Mutations in a minibinder against a Xanthobacter transcriptional regulator

The target is a helix-turn-helix transcriptional regulator from Xanthobacter.

Target sequence: MDAVRQLIIDRVNELGTDLKAASLAMGRNHAYLQQFISRGVPVELKERDRIALATFLRVEEGRLRPQQAERLNAEPQRSPKPERPKADVSYPMDVNWPTRKVPVYGQAAGGADDDGRFILNGNKVADVLILPGLEDVKDAYAVYVYGTSMVPAFKPGATVYVDPSRPIVAGDDVVVQVKMDEHEPPYGFVKEFVARRGGKLVLLQHNPPEGQDKTLTFPLDRVVAVHKVVGNVPR

Starting binder sequence: SIEEILRKYGAILKDGKIKAKIKKLKDGRTLLPFIRKFYDEKTKKTILQLGIALFDGDKYVDQKIFFNIFLN

Predicted structure:
Amino acid sequence: MDAVRQLIIDRVNELGTDLKAASLAMGRNHAYLQQFISRGVPVELKERDRIALATFLRVEEGRLRPQQAERLNAEPQRSPKPERPKADVSYPMDVNWPTRKVPVYGQAAGGADDDGRFILNGNKVADVLILPGLEDVKDAYAVYVYGTSMVPAFKPGATVYVDPSRPIVAGDDVVVQVKMDEHEPPYGFVKEFVARRGGKLVLLQHNPPEGQDKTLTFPLDRVVAVHKVVGNVPR
Amino acid sequence: SIEEILRKYGAILKDGKIKAKIKKLKDGRTLLPFIRKFYDEKTKKTILQLGIALFDGDKYVDQKIFFNIFLN
């Protein structure tokens, strides 16, 4: 098996995707890459196909060129684990976007906190369109992402959409509202839910502020709400 | 706004619909719209994602994600 075909197989496996998804990302039939790999048809990928495939596989396009096998083998791919997993791609798009708007709650907390806290006291700061696929979320709302504690999943300035009624399991992203002190406003956070145990809500932050652990806890008697994040508009 | 982002990348939001096609821009660049559903091994989430990719000739230049839906 040549270096180009081996690279495709390796990247598909590393991304947790398959040849079907990669073929569709190229705008080809679902069997295209399977036939390219197993039957050698076509002998080489055309440039437009290589570009689409390289985008999907998150590799430099030159690694997919029909170059001498020795040259491709002499420049091994350093394999970062990309954050973007498997995809099915559809072209062209004809997507119905709902006209329903949902409230955006929360405002900047002020000060230099970088743990992603925001003031979440019920004040609406904006209205945004609901996302396609969330039309049936009855009490949907949104918050803006503050700080960098959930980078790369949620960058500052992203909008996250929230379903307050959906059940939560470990690994879900959540909006958490806490009232830590009667003299402070309630704060909101966007974090990953881990568990409720030992009288505490246990959360995970993927990019903790300096001096903080990835694990974050709040006493359950200070927790006002825990609501599931069901979508976002990234920044 | 989402409407401004869509317009910048050659998509049209009209009567509650997004219409986007492979388009050639006046400067020779090409827009390639996509919808994908994928499993993110790192987060264990299945994501439905809408976006658009920008090509200069046949060379990938950039992409913009319009939104993600977390399906699990």

All structures here are computed, and every effect on binding is a prediction rather than a measurement.

Introduced into the starting binder, our first template, tyrosine in place of Phe38 produces no net change in predicted binding. The phenylalanine, on strand 4, only grazes target Arg84, and the tyrosine finds no lasting partner for its added hydroxyl. Binder Lys19 loses its salt bridge with target Asp94 at no evident cost. The template stays.

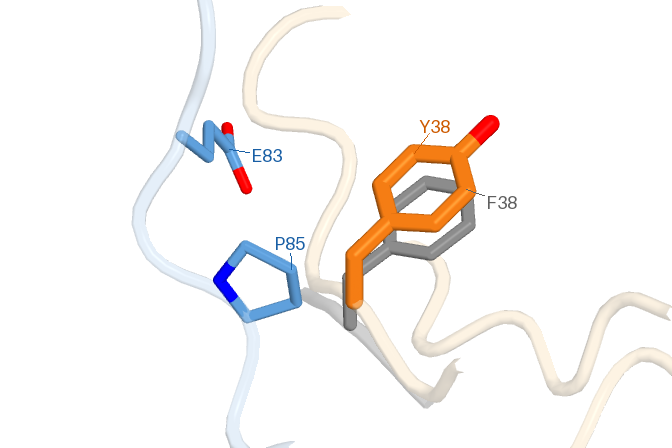
Tyrosine (orange) in place of Phe38 (gray, overlaid on the new pose), near target Glu83 and Pro85 (blue). In every panel, a dashed line is a polar contact in that particular model; the description keeps to bonds found in a majority of the models.

In the model, leucine in place of Ile18 appears to boost binding. Both residues make a backbone hydrogen bond from strand 2 to target Val95 and rest against target Trp97, though leucine gives up the packing against Val95. Elsewhere, binder Arg36 meets target Pro82 and binder Asp58 pairs with target Arg84, while binder Lys17 leaves target Asn96. The gain may therefore be indirect. This mutant becomes the template.

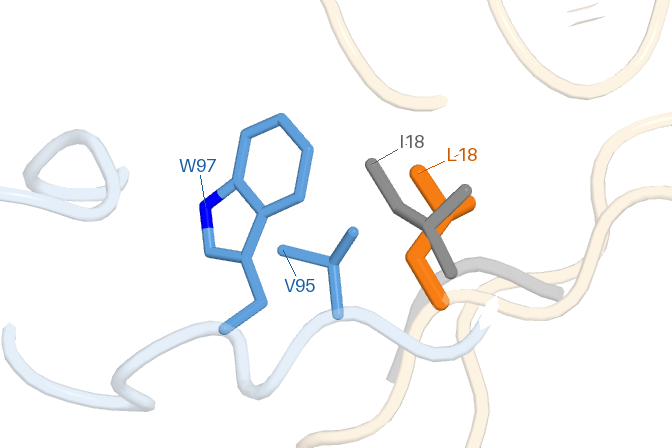
Leucine in place of Ile18, overlaid on the new pose, with target Val95 and Trp97.

According to the prediction, lysine in place of Ile69 makes the binder far worse at holding the target. The isoleucine, on strand 6, lies against target Leu131 and Leu134. Lysine keeps Leu134 and hydrogen-bonds to the backbone of target Gly133, but the binder shifts and loses contacts with target Trp97 and Pro82. A long, charged side chain probably fits poorly beside these leucines.

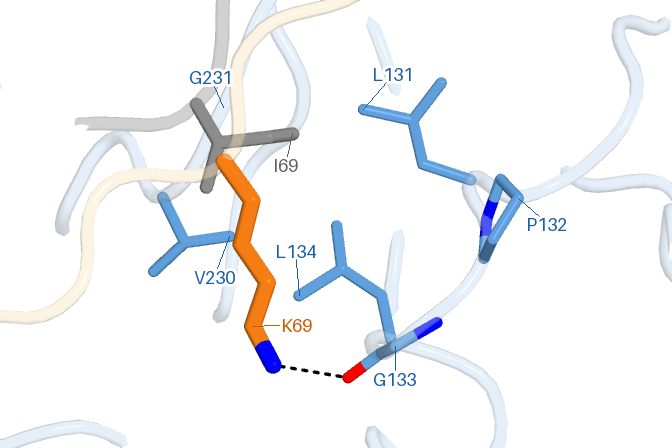
Lysine in place of Ile69, with target Leu131, Pro132, Gly133 and Leu134.

Modeling suggests that, with tyrosine in place of Lys44, the binder loses a great deal of affinity. The lysine, on strand 5, merely brushes target Arg58, yet the mutant cannot be placed reliably on the target. So faint a contact does not explain the loss.

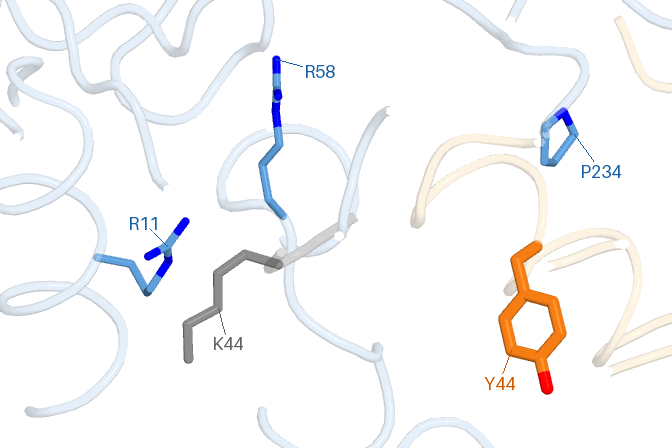
Tyrosine in place of Lys44, laid onto the template's pose, near target Arg11, Arg58 and Pro234.

Arginine in place of Lys44 ties with the template in predicted binding. Arginine preserves the positive charge and flexible chain, which may be why it is tolerated. It sits near the like charge of target Arg11, however, and binder Arg36 slips off target Pro82. Lysine is retained.

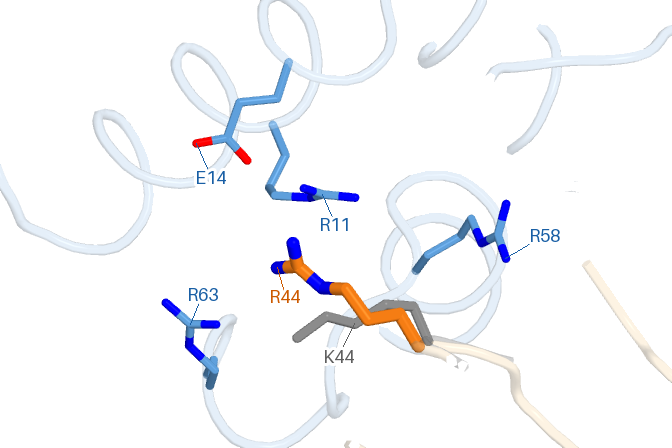
Arginine in place of Lys44, with target Arg11, Glu14, Arg58 and Arg63.

Placed in the template, tryptophan in place of Lys44 produces a large loss in predicted binding. As with tyrosine, no trustworthy bound arrangement emerges. The position seems to prefer a flexible cation to an aromatic ring, although the contacts do not show why.

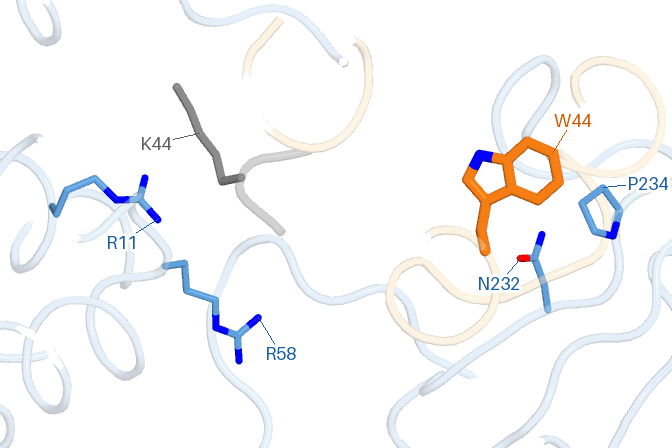
Tryptophan in place of Lys44, laid onto the template's pose, near target Arg11, Arg58, Asn232 and Pro234.

Together, valine in place of Leu18, arginine in place of Lys19 and asparagine in place of Phe70 appear to compromise modeled binding severely. Valine keeps the contacts with target Val95 and Trp97, and arginine keeps the salt bridge to target Asp94 while reaching target Pro92. On strand 6, Phe70 covers target Phe154, Val229, Val230 and Gly231, whereas the small, polar asparagine holds only Val230. Losing the ring is a plausible cause, but it is not tested alone, and binder Leu13 also parts from target Trp97.

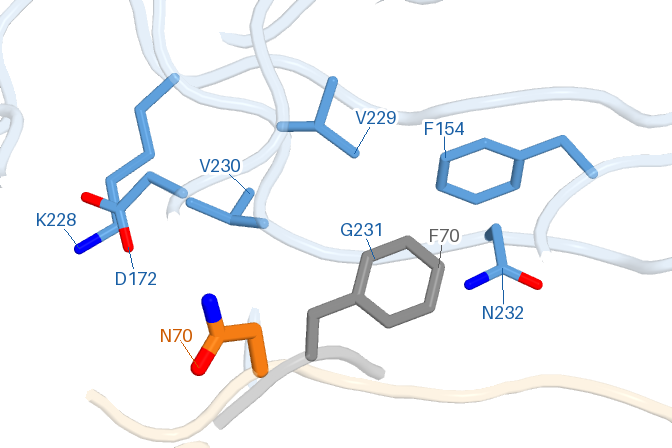
Asparagine in place of Phe70, with target Phe154, Val229, Val230 and Gly231.

The prediction is that asparagine in place of Lys19, proline in place of Phe67 and lysine in place of Phe70 make the binder much worse at holding the target. The mutant has no dependable pose, so we reason from what is removed: a charge paired with target Asp94, a ring against target Trp97, Leu131 and Pro132, and another ring over target Val229 and Val230. Proline also lacks the backbone hydrogen used in strand pairing. Any of these could contribute.

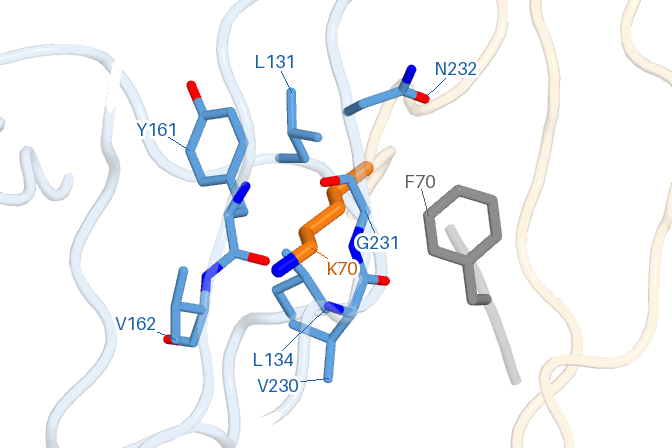
Lysine in place of Phe70, laid onto the template's pose, near target Val230, Gly231 and Asn232.

With threonine in place of Ile69, modeling suggests that the binder gains affinity. Threonine is branched like isoleucine and still touches target Leu134, but it trades target Leu131 for Gly133 and hydrogen-bonds to the backbone of target Pro132. Binder Ile35, Leu48 and Phe70 gain contacts with target Val95, Pro132 and Arg166, respectively, while some with target Met93 and Gly171 disappear. Lysine also bonds to this loop, so threonine's advantage probably lies in being compact and uncharged. This mutant is the new template.

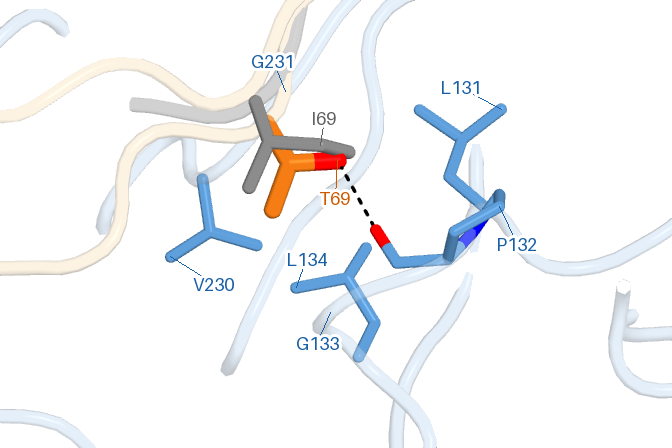
Threonine in place of Ile69, with target Leu131, Pro132, Gly133 and Leu134.

When tryptophan in place of Phe55 is set against the template, the predicted advantage goes to the template. The phenylalanine, on strand 5, leans on target Arg84, but the larger ring makes no stable contact. The binder moves, losing the backbone bond from its Ala20 to target Met93 and packing against target Tyr91 and Pro92. The extra bulk may unsettle this end of the interface.

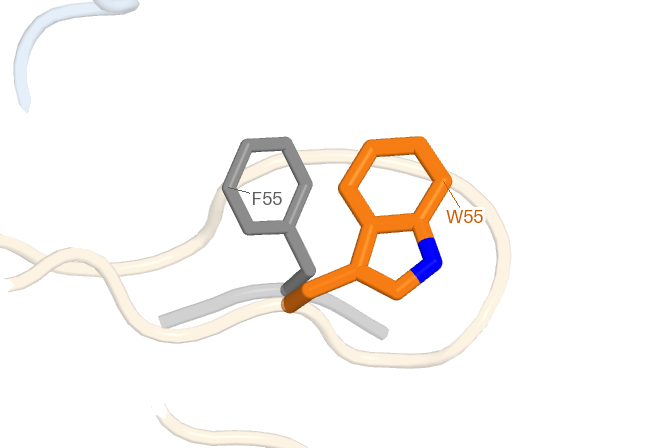
Tryptophan in place of Phe55, with the earlier binder overlaid on the new pose.

Introduced together, glutamate in place of Ile5, methionine in place of Ala11 and tryptophan in place of Phe55 produce a gain in predicted binding. Ile5, in the helix, only skims target Val233, and Ala11, in a loop, has no regular partner. None of the new side chains holds the target steadily, and the shifted binder loses contacts with target Arg84 and Tyr91, so the contacts leave the gain unexplained. Since Trp55 alone is unfavorable, one or both of its companions presumably compensate. All three mutations pass into the template.

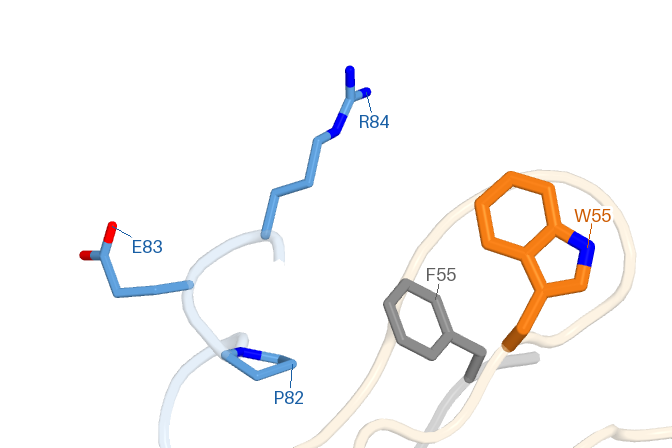
Tryptophan in place of Phe55, with target Pro82, Glu83 and Arg84.

In the computation, phenylalanine in place of Leu50 appears to be neutral. The leucine, on strand 5, sits against target Met93 and Trp97, and the ring reaches target Val95 as well. The pose adjusts and binder Glu3 meets target Leu129. More contact need not mean better binding, and leucine stays.

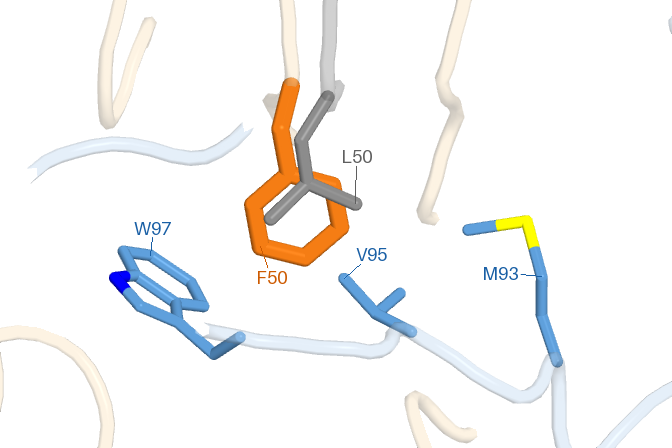
Phenylalanine in place of Leu50, with target Met93, Val95 and Trp97.

Isoleucine in place of Ala20 is predicted to make the binder worse at holding the target. Both side chains touch target Met93 from strand 2, but with isoleucine the binder shifts and the backbone hydrogen bond to Met93 is lost. A small residue probably lets the two strands approach closely enough to pair.

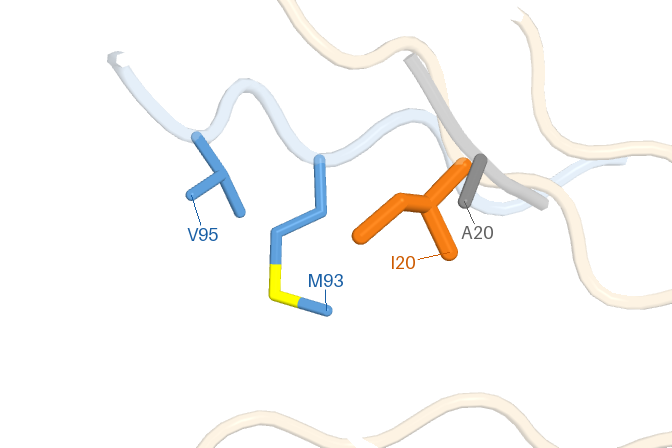
Isoleucine in place of Ala20, overlaid on the new pose, with target Met93 and Val95.

Modeling suggests that, given histidine in place of Phe34, glutamate in place of Lys45 and tyrosine in place of Phe70, the binder loses affinity. Position 34, on strand 4, has only glancing contacts either way. On strand 5, Lys45 pairs with target Asp172 near the like charge of target Lys228, and glutamate swaps the attraction and the repulsion. Tyrosine keeps the ring's packing and adds hydrogen bonds with target Asn232 and Arg166. These contacts offer no clear cause for the loss.

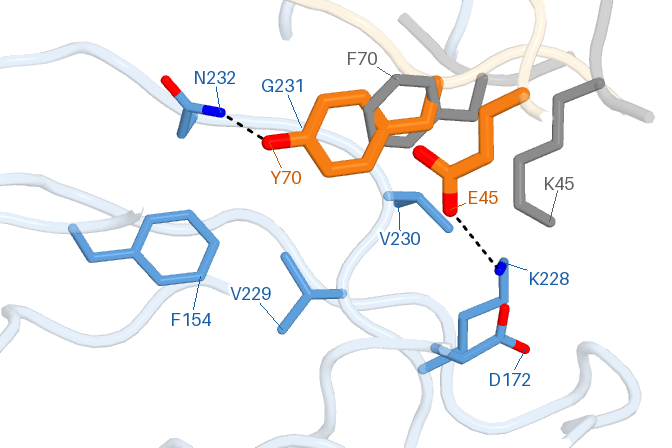
Tyrosine in place of Phe70 and glutamate in place of Lys45, with target Asp172, Lys228, Val230 and Asn232.

Between the template and a mutant with tryptophan in place of Pro33, threonine in place of Asp62 and glutamine in place of Leu71, predicted binding favors the template. Position 33, on strand 4, loses a faint touch on target Met93. Position 62, on strand 6, remains without a steady partner, and loop position 71 still grazes target Gly133 and Arg166. The binder shifts, and its Ala20 again loses the backbone bond to target Met93, which may matter, though no single mutation can be blamed.

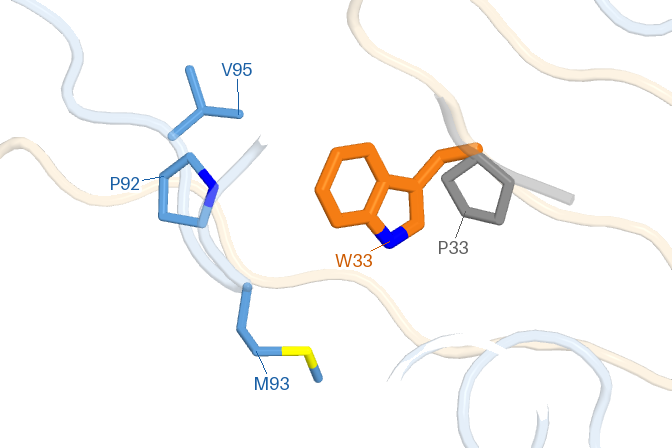
Tryptophan in place of Pro33, overlaid on the new pose, with target Pro92, Met93 and Val95.

The best design carries Glu5, Met11, Leu18, Trp55 and Thr69. It is predicted to bind far better than the starting binder, and its interface is modeled with confidence.

Final binder sequence: SIEEELRKYGMILKDGKLKAKIKKLKDGRTLLPFIRKFYDEKTKKTILQLGIALWDGDKYVDQKIFFNTFLN

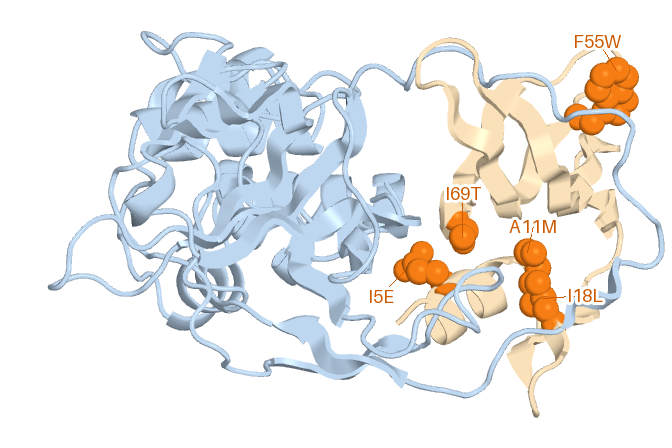
The final complex, with the target pale blue, the binder pale orange and the side chains that differ from the start as orange spheres.

The predictions favor a binder that pairs its backbone with two target strands: binder Gly16, Leu18 and Ala20 with target Trp97, Val95 and Met93, and binder Asn68 and Phe70 with target Asn232 and Val230. Hydrophobic side chains at binder positions 2, 6, 13, 18, 50 and 67 gather around target Trp97, while binder Lys19 and Lys45 form salt bridges with target Asp94 and Asp172.

In the binder, the models prefer leucine to isoleucine at 18, a small residue at 20 and a compact, neutral hydrogen-bond donor at 69, and they accept leucine or phenylalanine at 50. Keeping Phe67 and Phe70 looks prudent, although that evidence comes from combined mutations. The changes they disfavor are lysine at 69, aromatic rings at 44, added bulk at 20, and tryptophan at 55 without its accompanying mutations.